The target is a bacterial DUF3291 domain-containing protein.

Target sequence: MTDYHLAELNIARFRLPMADPVNADFVNALDRVNALADGSEGFVWRLTGDAGNAMDIHAFADPNVAINMSVWRDIDALAAYTYRNPEHLAIMRRRKEWFEKMELSVVLWWVPAGHIPTVAEAIDRLERLRRTGPHAEAFTFSRPFPAPGQEAPEPVLDSCA

Starting nanobody (VHH), numbered sequentially along the chain: QVQLQESGGGLVQPGGSLRLSCTASESKSVPLSMGWYRQISGKERELVARIGVVDDDTDYSDSVKGRFTITRDNTKNTVYLQMNSLKRGDTAVYYCNAHVVRSVRSWDIWGQGTQVTVSS

Here is the predicted structure of the unmutated complex.
Amino acid sequence: MTDYHLAELNIARFRLPMADPVNADFVNALDRVNALADGSEGFVWRLTGDAGNAMDIHAFADPNVAINMSVWRDIDALAAYTYRNPEHLAIMRRRKEWFEKMELSVVLWWVPAGHIPTVAEAIDRLERLRRTGPHAEAFTFSRPFPAPGQEAPEPVLDSCA
Amino acid sequence: QVQLQESGGGLVQPGGSLRLSCTASESKSVPLSMGWYRQISGKERELVARIGVVDDDTDYSDSVKGRFTITRDNTKNTVYLQMNSLKRGDTAVYYCNAHVVRSVRSWDIWGQGTQVTVSS
């Protein structure tokens, strides 16, 4: 039985270079936001560079494209951090001040437990999502898929109290 | 399960304004987006406006662009629909909607509906 963890990649393009003063509030929040992720239930791993965040990792020809990648136990753990952590939401509420609008900038996929995804692997998953839409090997929060060889759990709507 | 508490609505003259609000209860299901649909008498329910919980991306139907504005208050899990320059054709029941995820399933949750009537 192979256990799986959930990988997530997001990308964003700065409107102006990251060092521009307009981006200061985003840049100054990185350590705090990353520490909240690190301490969240179900957190496994995140992509880091020399400074402990991913901002010095250059995966694209455009230097204004930033990447973030992380691994979580499952979608419930990732969704609780992403959609319910108030400090994360406060930063994301302001993202239009710093980043251009970009379609299909987030991709999810399952990895075997203990596997650390590479940037190349993550970009391939994003490209597959963009080419074919959500499917079992590259998907989104709004159209999730179970791990390979597993079935979606029964809905708990009637028993939730 | 998520429950949606709606408020606002009522009767207004053409050119008037109303503000709807919708609050999502706490639940194990995580709202990804929230918004409003409306059902004009004799027609199918249609999107009016939607906003993403994380990214604040908005989507508006063409019939309301420039007149309606959706906003969100993260601290209260509440979305607001400001409806300006109302027309008789905006008369409908407005339903709050939340698209939620849990355990690799996603689905829509609906409010009870709020009547908006534009009449002179």

All structures and binding effects described here are computed, and it would take experiments to confirm them.

## Mutant 1: Ser29Asp + Arg102Met

With Ser29Asp + Arg102Met, predicted affinity falls sharply relative to the starting nanobody, our initial reference. In CDR1, Ser29 hydrogen-bonds through its backbone to target Arg84, while Arg102 in CDR3 only grazes target Asp76 and Val156. The mutant has no reliable binding geometry, and because the mutations come together, neither can be blamed individually. Both are dropped.

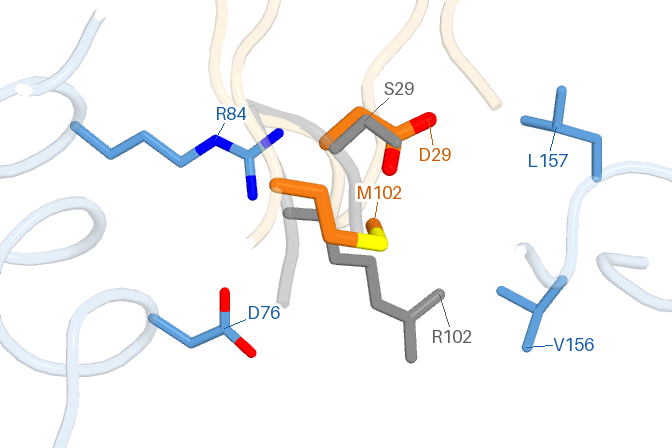
Ser29Asp + Arg102Met overlaid on the reference pose near target Asp76, Arg84 and Val156, with old side chains gray, new ones orange and target residues blue. Each close-up shows one of several predicted models, with close polar atoms joined by dashes; the discussion ignores those that don't recur across predictions.

## Mutant 2: Val104Ser

Val104Ser in CDR3 is computed to be strongly unfavorable. The valine rests against a nonpolar patch formed by target Phe145, Pro146 and Ala152, whereas the serine variant cannot be placed with confidence. A smaller, polar side chain probably gives up useful hydrophobic contact, and the reference keeps valine.

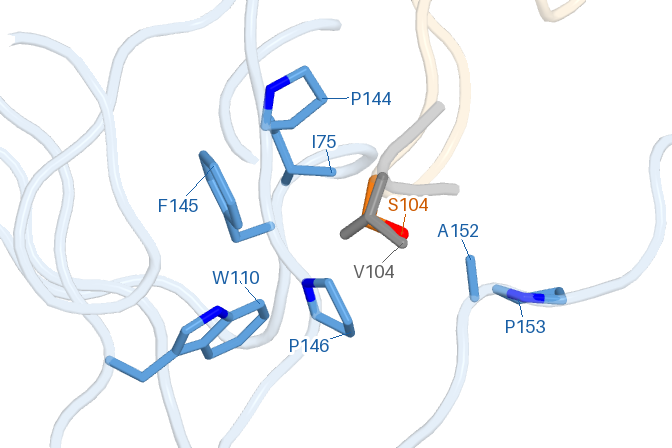
Val104Ser superimposed on the reference pose beside target Phe145, Pro146 and Ala152.

## Mutant 3: Ser103Gly

The modelled interaction gets much weaker with Ser103Gly, so the reference is unchanged. This CDR3 serine donates or accepts a backbone hydrogen bond at target Asp76 and lies against target Pro153. No dependable pose emerges for the mutant. Glycine could still make a backbone bond, so the contacts alone do not explain the loss in this sequence background.

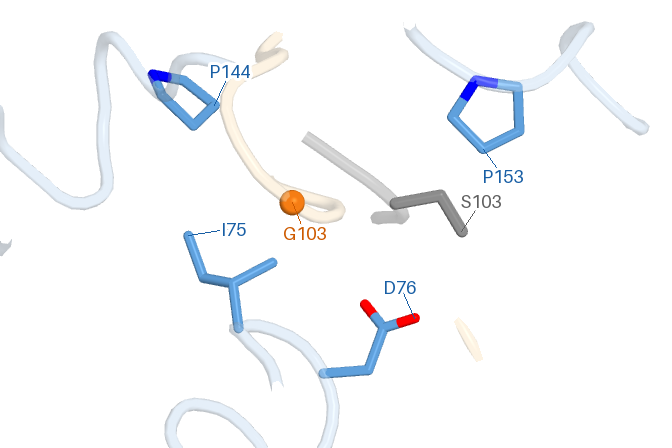
Ser103Gly laid over the reference pose, with target Asp76 and Pro153.

## Mutant 4: Val104Leu

Val104Leu is predicted to destabilize the complex severely. Leucine preserves the hydrophobic character that suits target Phe145, Pro146 and Ala152, yet its placement is uncertain. Taken with the serine result, this suggests that the patch selects for size and shape as well as greasiness. Valine stays.

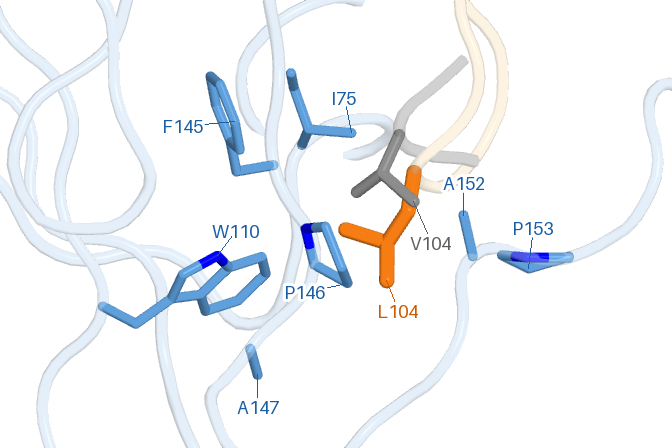
Val104Leu among target Trp110, Phe145, Pro146 and Ala152.

## Mutant 5: Leu32Met

For Leu32Met in CDR1, predicted affinity falls steeply. Leu32 nestles against target Tyr83, Phe141 and Ser142, and the methionine variant yields no trustworthy arrangement. A flexible, unbranched chain may fit this largely aromatic surface less well than a branched one. The mutation is not kept.

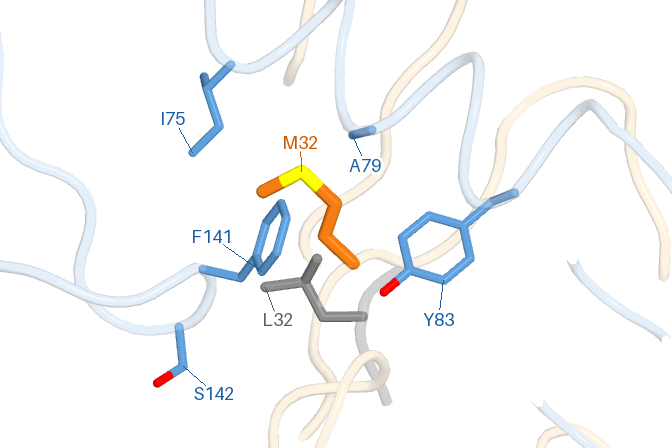
Leu32Met next to target Tyr83, Phe141 and Ser142.

## Mutant 6: Ser103Thr

Ser103Thr is computed to be highly unfavorable and is discarded. Threonine retains the hydroxyl but adds a methyl group close to the backbone that bonds to target Asp76. That branch might crowd the site or alter the loop's shape, although the mutant's pose is too uncertain to show either.

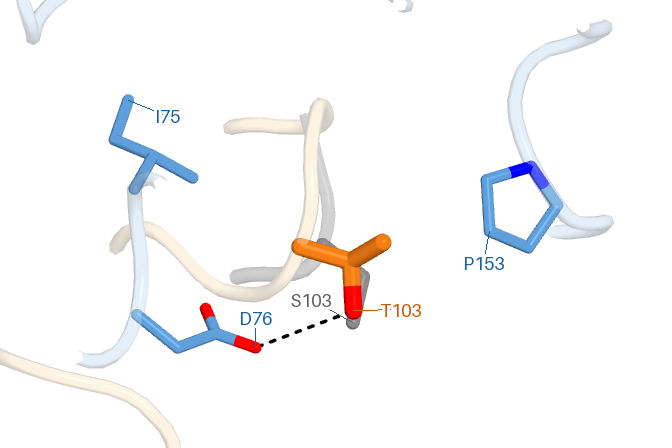
Ser103Thr with target Ile75, Asp76 and Pro153.

## Mutant 7: Ser27Arg + Val104Lys

Together, Ser27Arg + Val104Lys make the modelled interaction far weaker. In the reference, the backbone of CDR1 Ser27 bonds to target Arg84, and Val104 occupies the nonpolar patch around target Phe145. The mutant has no settled pose. Charge repulsion near Arg84 and the cost of burying lysine are both plausible, but this pair cannot separate them. Neither carries forward.

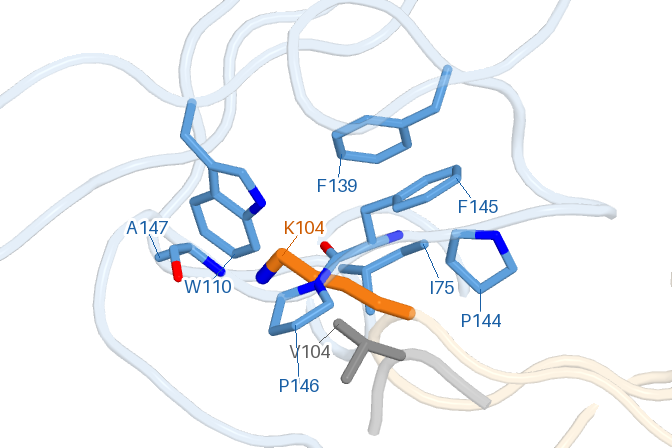
Val104Lys overlaid on the reference pose near target Trp110, Phe145 and Pro146.

## Mutant 8: Arg105Lys

Arg105Lys in CDR3 is predicted to destabilize the complex greatly. Arg105 lies along target Ala152 and Pro155 and hydrogen-bonds to the backbone of target Pro153. Lysine keeps the charge but gives no convincing complex, suggesting that arginine's reach or its flat, hydrogen-bonding guanidinium group matters. Arginine is retained.

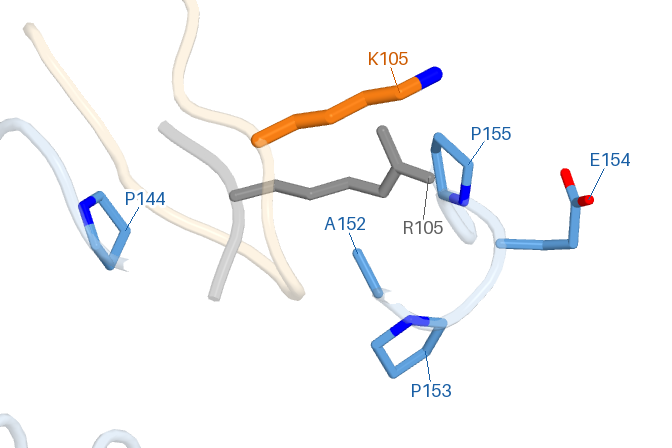
Arg105Lys placed on the reference pose alongside target Ala152, Pro153 and Pro155.

## Mutant 9: Asp55Leu

With Asp55Leu in CDR2, predicted affinity falls a long way. Asp55 makes only glancing contact with target Arg95 and Lys96, and the leucine variant cannot be positioned reliably. Losing a negative charge near these basic residues may contribute, though such light contact hardly accounts for the size of the effect. The reference stands.

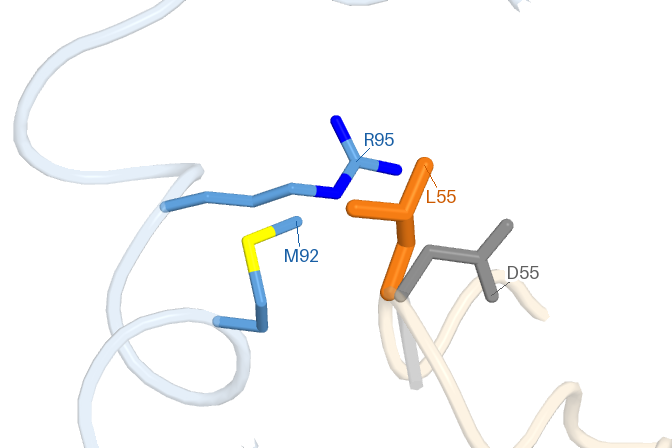
Asp55Leu superimposed on the reference pose by target Met92 and Arg95.

## Mutant 10: Leu32Ile

Leu32Ile leaves predicted affinity essentially unchanged. Isoleucine meets target Tyr83, Phe141 and Ser142 just as leucine does. Set beside the methionine result, this suggests that the site accepts compact, branched hydrophobic side chains with some latitude in where they branch. With no clear gain, the reference keeps leucine.

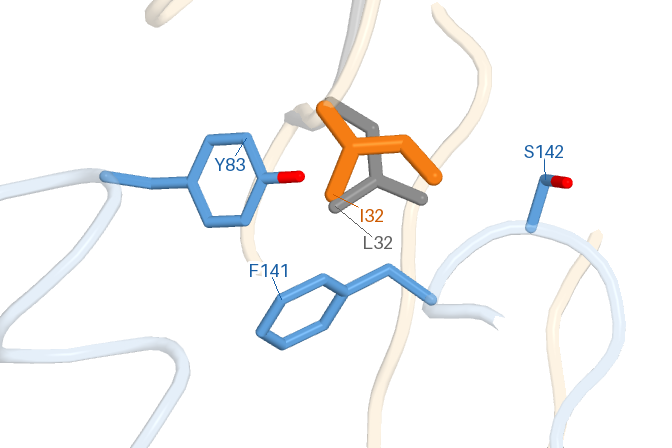
Leu32Ile against target Tyr83, Phe141 and Ser142.

## Mutant 11: Ser27Glu

Ser27Glu is computed to be very unfavorable and is set aside. An acid near target Arg84 might look like a ready salt bridge, but Ser27 engages that residue through its backbone, and proximity does not ensure that a side chain points the right way. The mutant lacks a dependable pose, leaving the cause unresolved.

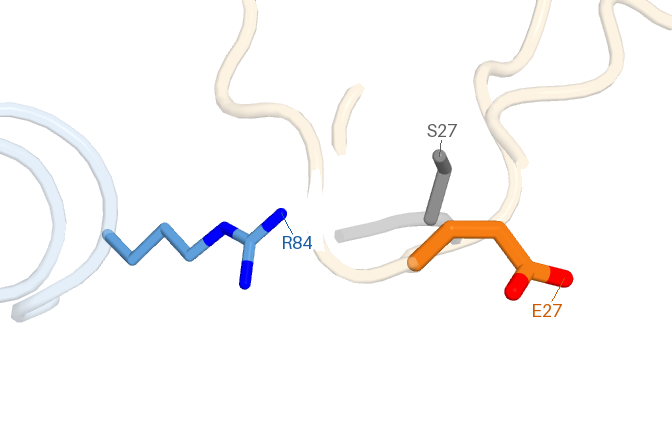
Ser27Glu beside target Arg84.

## Mutant 12: Asp56Leu

Asp56Leu makes the modelled interaction much weaker. In the reference, this CDR2 aspartate just brushes target Arg93 and Lys96; with leucine, the binding geometry is undetermined. The acid may offer longer-range attraction to this basic stretch, which a hydrophobic residue cannot supply. Asp56 stays.

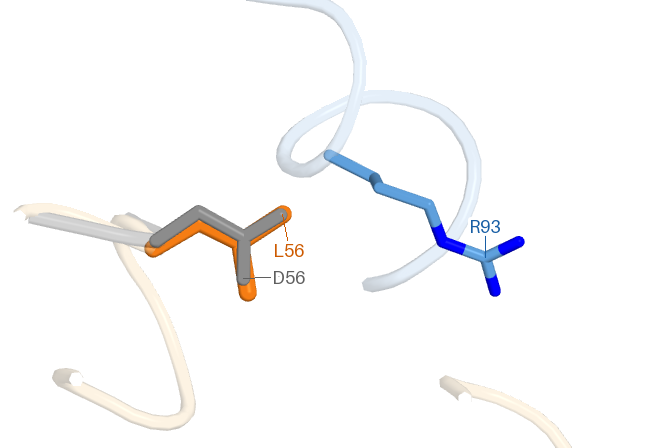
Asp56Leu laid over the reference pose near target Arg93.

## Mutant 13: Ser103Gln

Predicted affinity falls with Ser103Gln, though less drastically than with the earlier substitutions here. It is unclear whether serine's contacts with target Asp76 and Pro153 survive, since the mutant is not confidently placed. Glutamine and threonine both add bulk, which may be unwelcome at this point in the loop. The reference does not change.

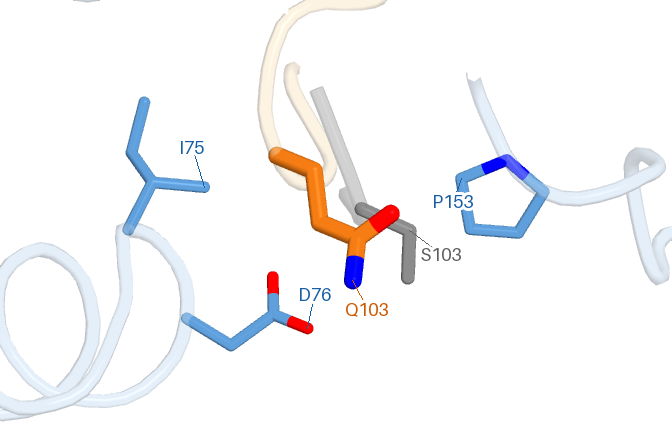
Ser103Gln overlaid on the reference pose with target Ile75, Asp76 and Pro153.

## Mutant 14: Asp55Glu

Asp55Glu is predicted to destabilize the complex substantially and is rejected. Glutamate preserves the charge that sits near target Arg95 and Lys96, yet like leucine it gives no reliable pose. Charge alone therefore seems insufficient. Aspartate's shorter side chain may help shape CDR2, something its sparse target contacts would not reveal.

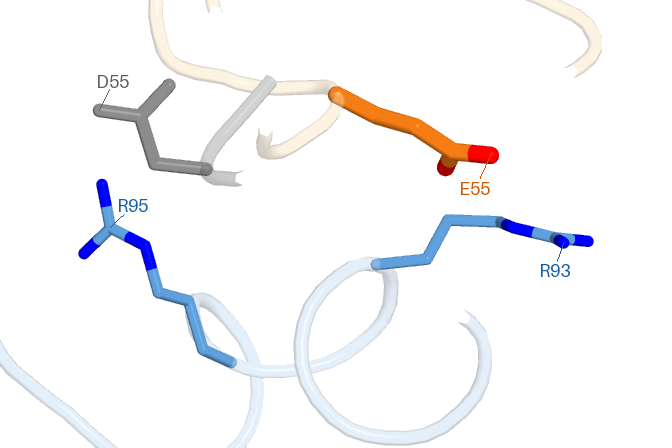
Asp55Glu placed on the reference pose near target Arg93 and Arg95.

## Mutant 15: Ser29Ala

With Ser29Ala, predicted affinity rises, and this mutant becomes the reference. Ala29 makes the same backbone hydrogen bond to target Arg84 as serine, so the hydroxyl appears dispensable. No new contact at this position explains the gain; alanine may simply favor the CDR1 conformation that presents the backbone to the target.

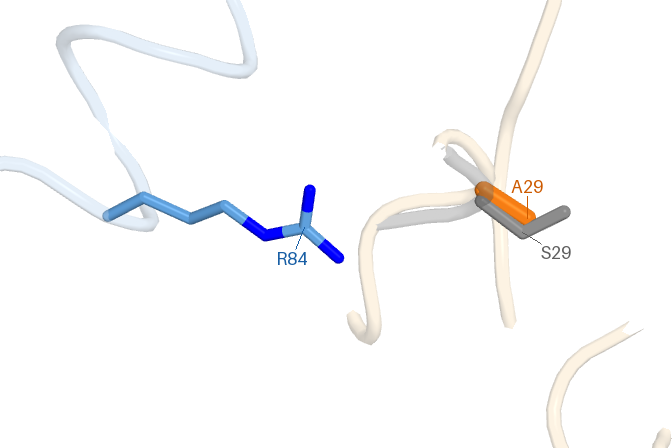
Ser29Ala beside target Arg84.

## Mutant 16: Val54Leu

Added to the Ala29 reference, Val54Leu is computed to be strongly unfavorable. Val54 in CDR2 sits against target Thr82, Tyr83, Leu89 and Met92, a mostly nonpolar helical surface. Leucine is chemically reasonable there, but this mutant has no well-defined pose, and the contacts do not explain the loss. It is not adopted.

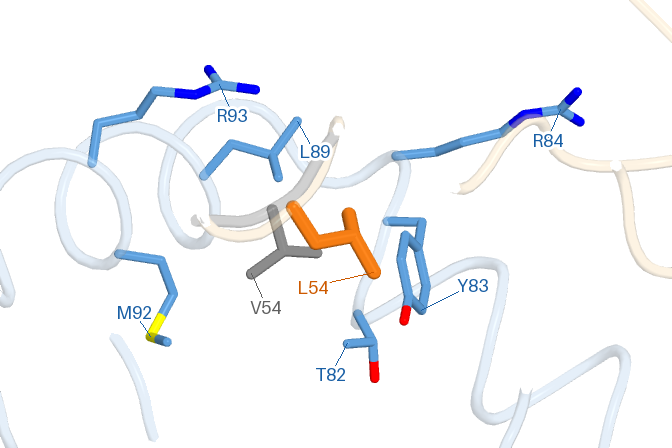
Val54Leu superimposed on the reference pose among target Thr82, Tyr83, Leu89 and Met92.

## Mutant 17: Gly52Asp + Ser103Gly

Gly52Asp + Ser103Gly makes the modelled interaction stronger, and both mutations join Ala29 in the reference. Just before this change, Ser103 hydrogen-bonds to target Asp76 through both backbone and side chain; Gly103 keeps the backbone bond. Position 52 in CDR2 has no persistent target contact as either residue. Elsewhere, binder Asp57 gains a salt bridge to target Lys101, and binder His99 gains a hydrogen bond to the backbone of target Ser142.

These indirect gains suggest that the loops settle differently. Ser103Gly alone is very unfavorable in the starting sequence, so its predicted effect appears to depend on context. Asp52 cannot take sole credit, because it is never tested alone and Ala29 is now present too.

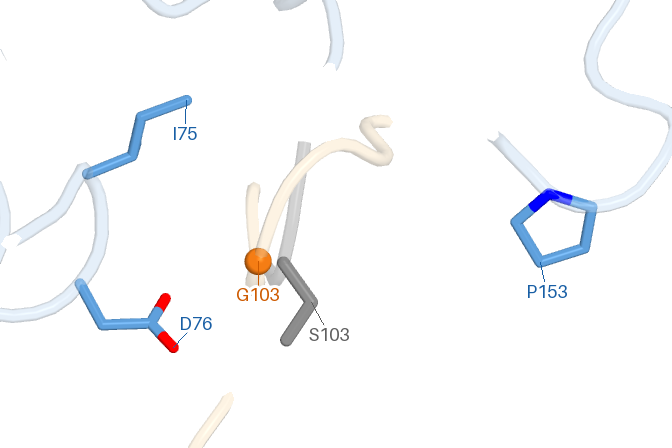
Ser103Gly with target Ile75, Asp76 and Pro153.

## Mutant 18: Val54Leu

In the reference carrying Ala29, Asp52 and Gly103, Val54Leu is predicted to stabilize the complex and is kept. Leu54 contacts target Thr82, Tyr83 and Met92 but loses valine's contact with target Leu89, so the gain does not come from reaching additional residues.

The same mutation has the opposite effect in mutant 16, and only Gly52Asp + Ser103Gly distinguishes the backgrounds. Perhaps that pair repositions CDR2 enough for the longer side chain to fit.

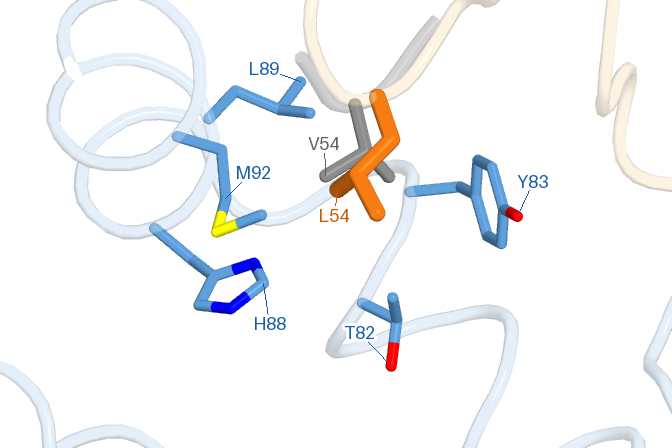
Val54Leu among target Thr82, Tyr83, Leu89 and Met92.

## The resulting design and what the predictions favor

The best design overall is mutant 18, carrying Ser29Ala + Gly52Asp + Val54Leu + Ser103Gly. Its predicted affinity is far above that of the starting nanobody, and its interface is modelled with confidence.

Final sequence: QVQLQESGGGLVQPGGSLRLSCTASESKAVPLSMGWYRQISGKERELVARIDVLDDDTDYSDSVKGRFTITRDNTKNTVYLQMNSLKRGDTAVYYCNAHVVRGVRSWDIWGQGTQVTVSS

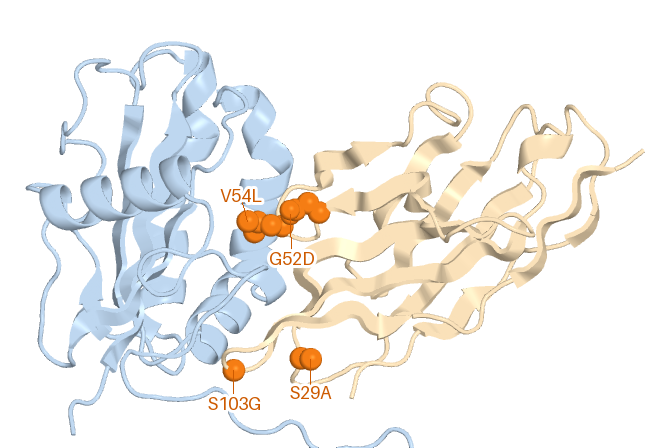
The final complex, with the target pale blue, the binder pale orange and side chains that differ from the start shown as orange spheres.

The predictions favor a cluster of branched hydrophobic side chains around target Tyr83, supplied by binder Val30, Leu32, Val53 and Leu54. Position 32 accepts leucine or isoleucine, while leucine at 54 is favored only once Asp52 and Gly103 are present. Nearby, binder Ser27 and Ala29 hold target Arg84 through their backbones, and small, neutral residues fare best among those tried.

In CDR3, the models favor a small residue at 103 with its backbone bonded to target Asp76, valine at 104 against target Phe145 and Pro146, and arginine at 105 along target Pro153 and Pro155. Binder His99 and Ser106 hydrogen-bond to the backbone of target Ser142, although neither is probed by mutation.

Facing the target's basic residues, the favored CDR2 is rich in aspartate. Binder Asp55 rests against target Arg95, while binder Asp56 and Asp57 form salt bridges with target Arg93 and Lys101, respectively. Target Arg93 also touches binder framework Asn74 and lies near binder Arg72, a possible repulsion that remains untested.

On the binder, the predictions argue against glutamate at 27, methionine at 32, leucine at 55 or 56, added bulk at 103, and serine or leucine at 104. Even the charge-preserving Asp55Glu and Arg105Lys are computed to be costly. Each of these preferences belongs to the background in which it is tested, so a rejected mutation can deserve another look once the loops around it have changed.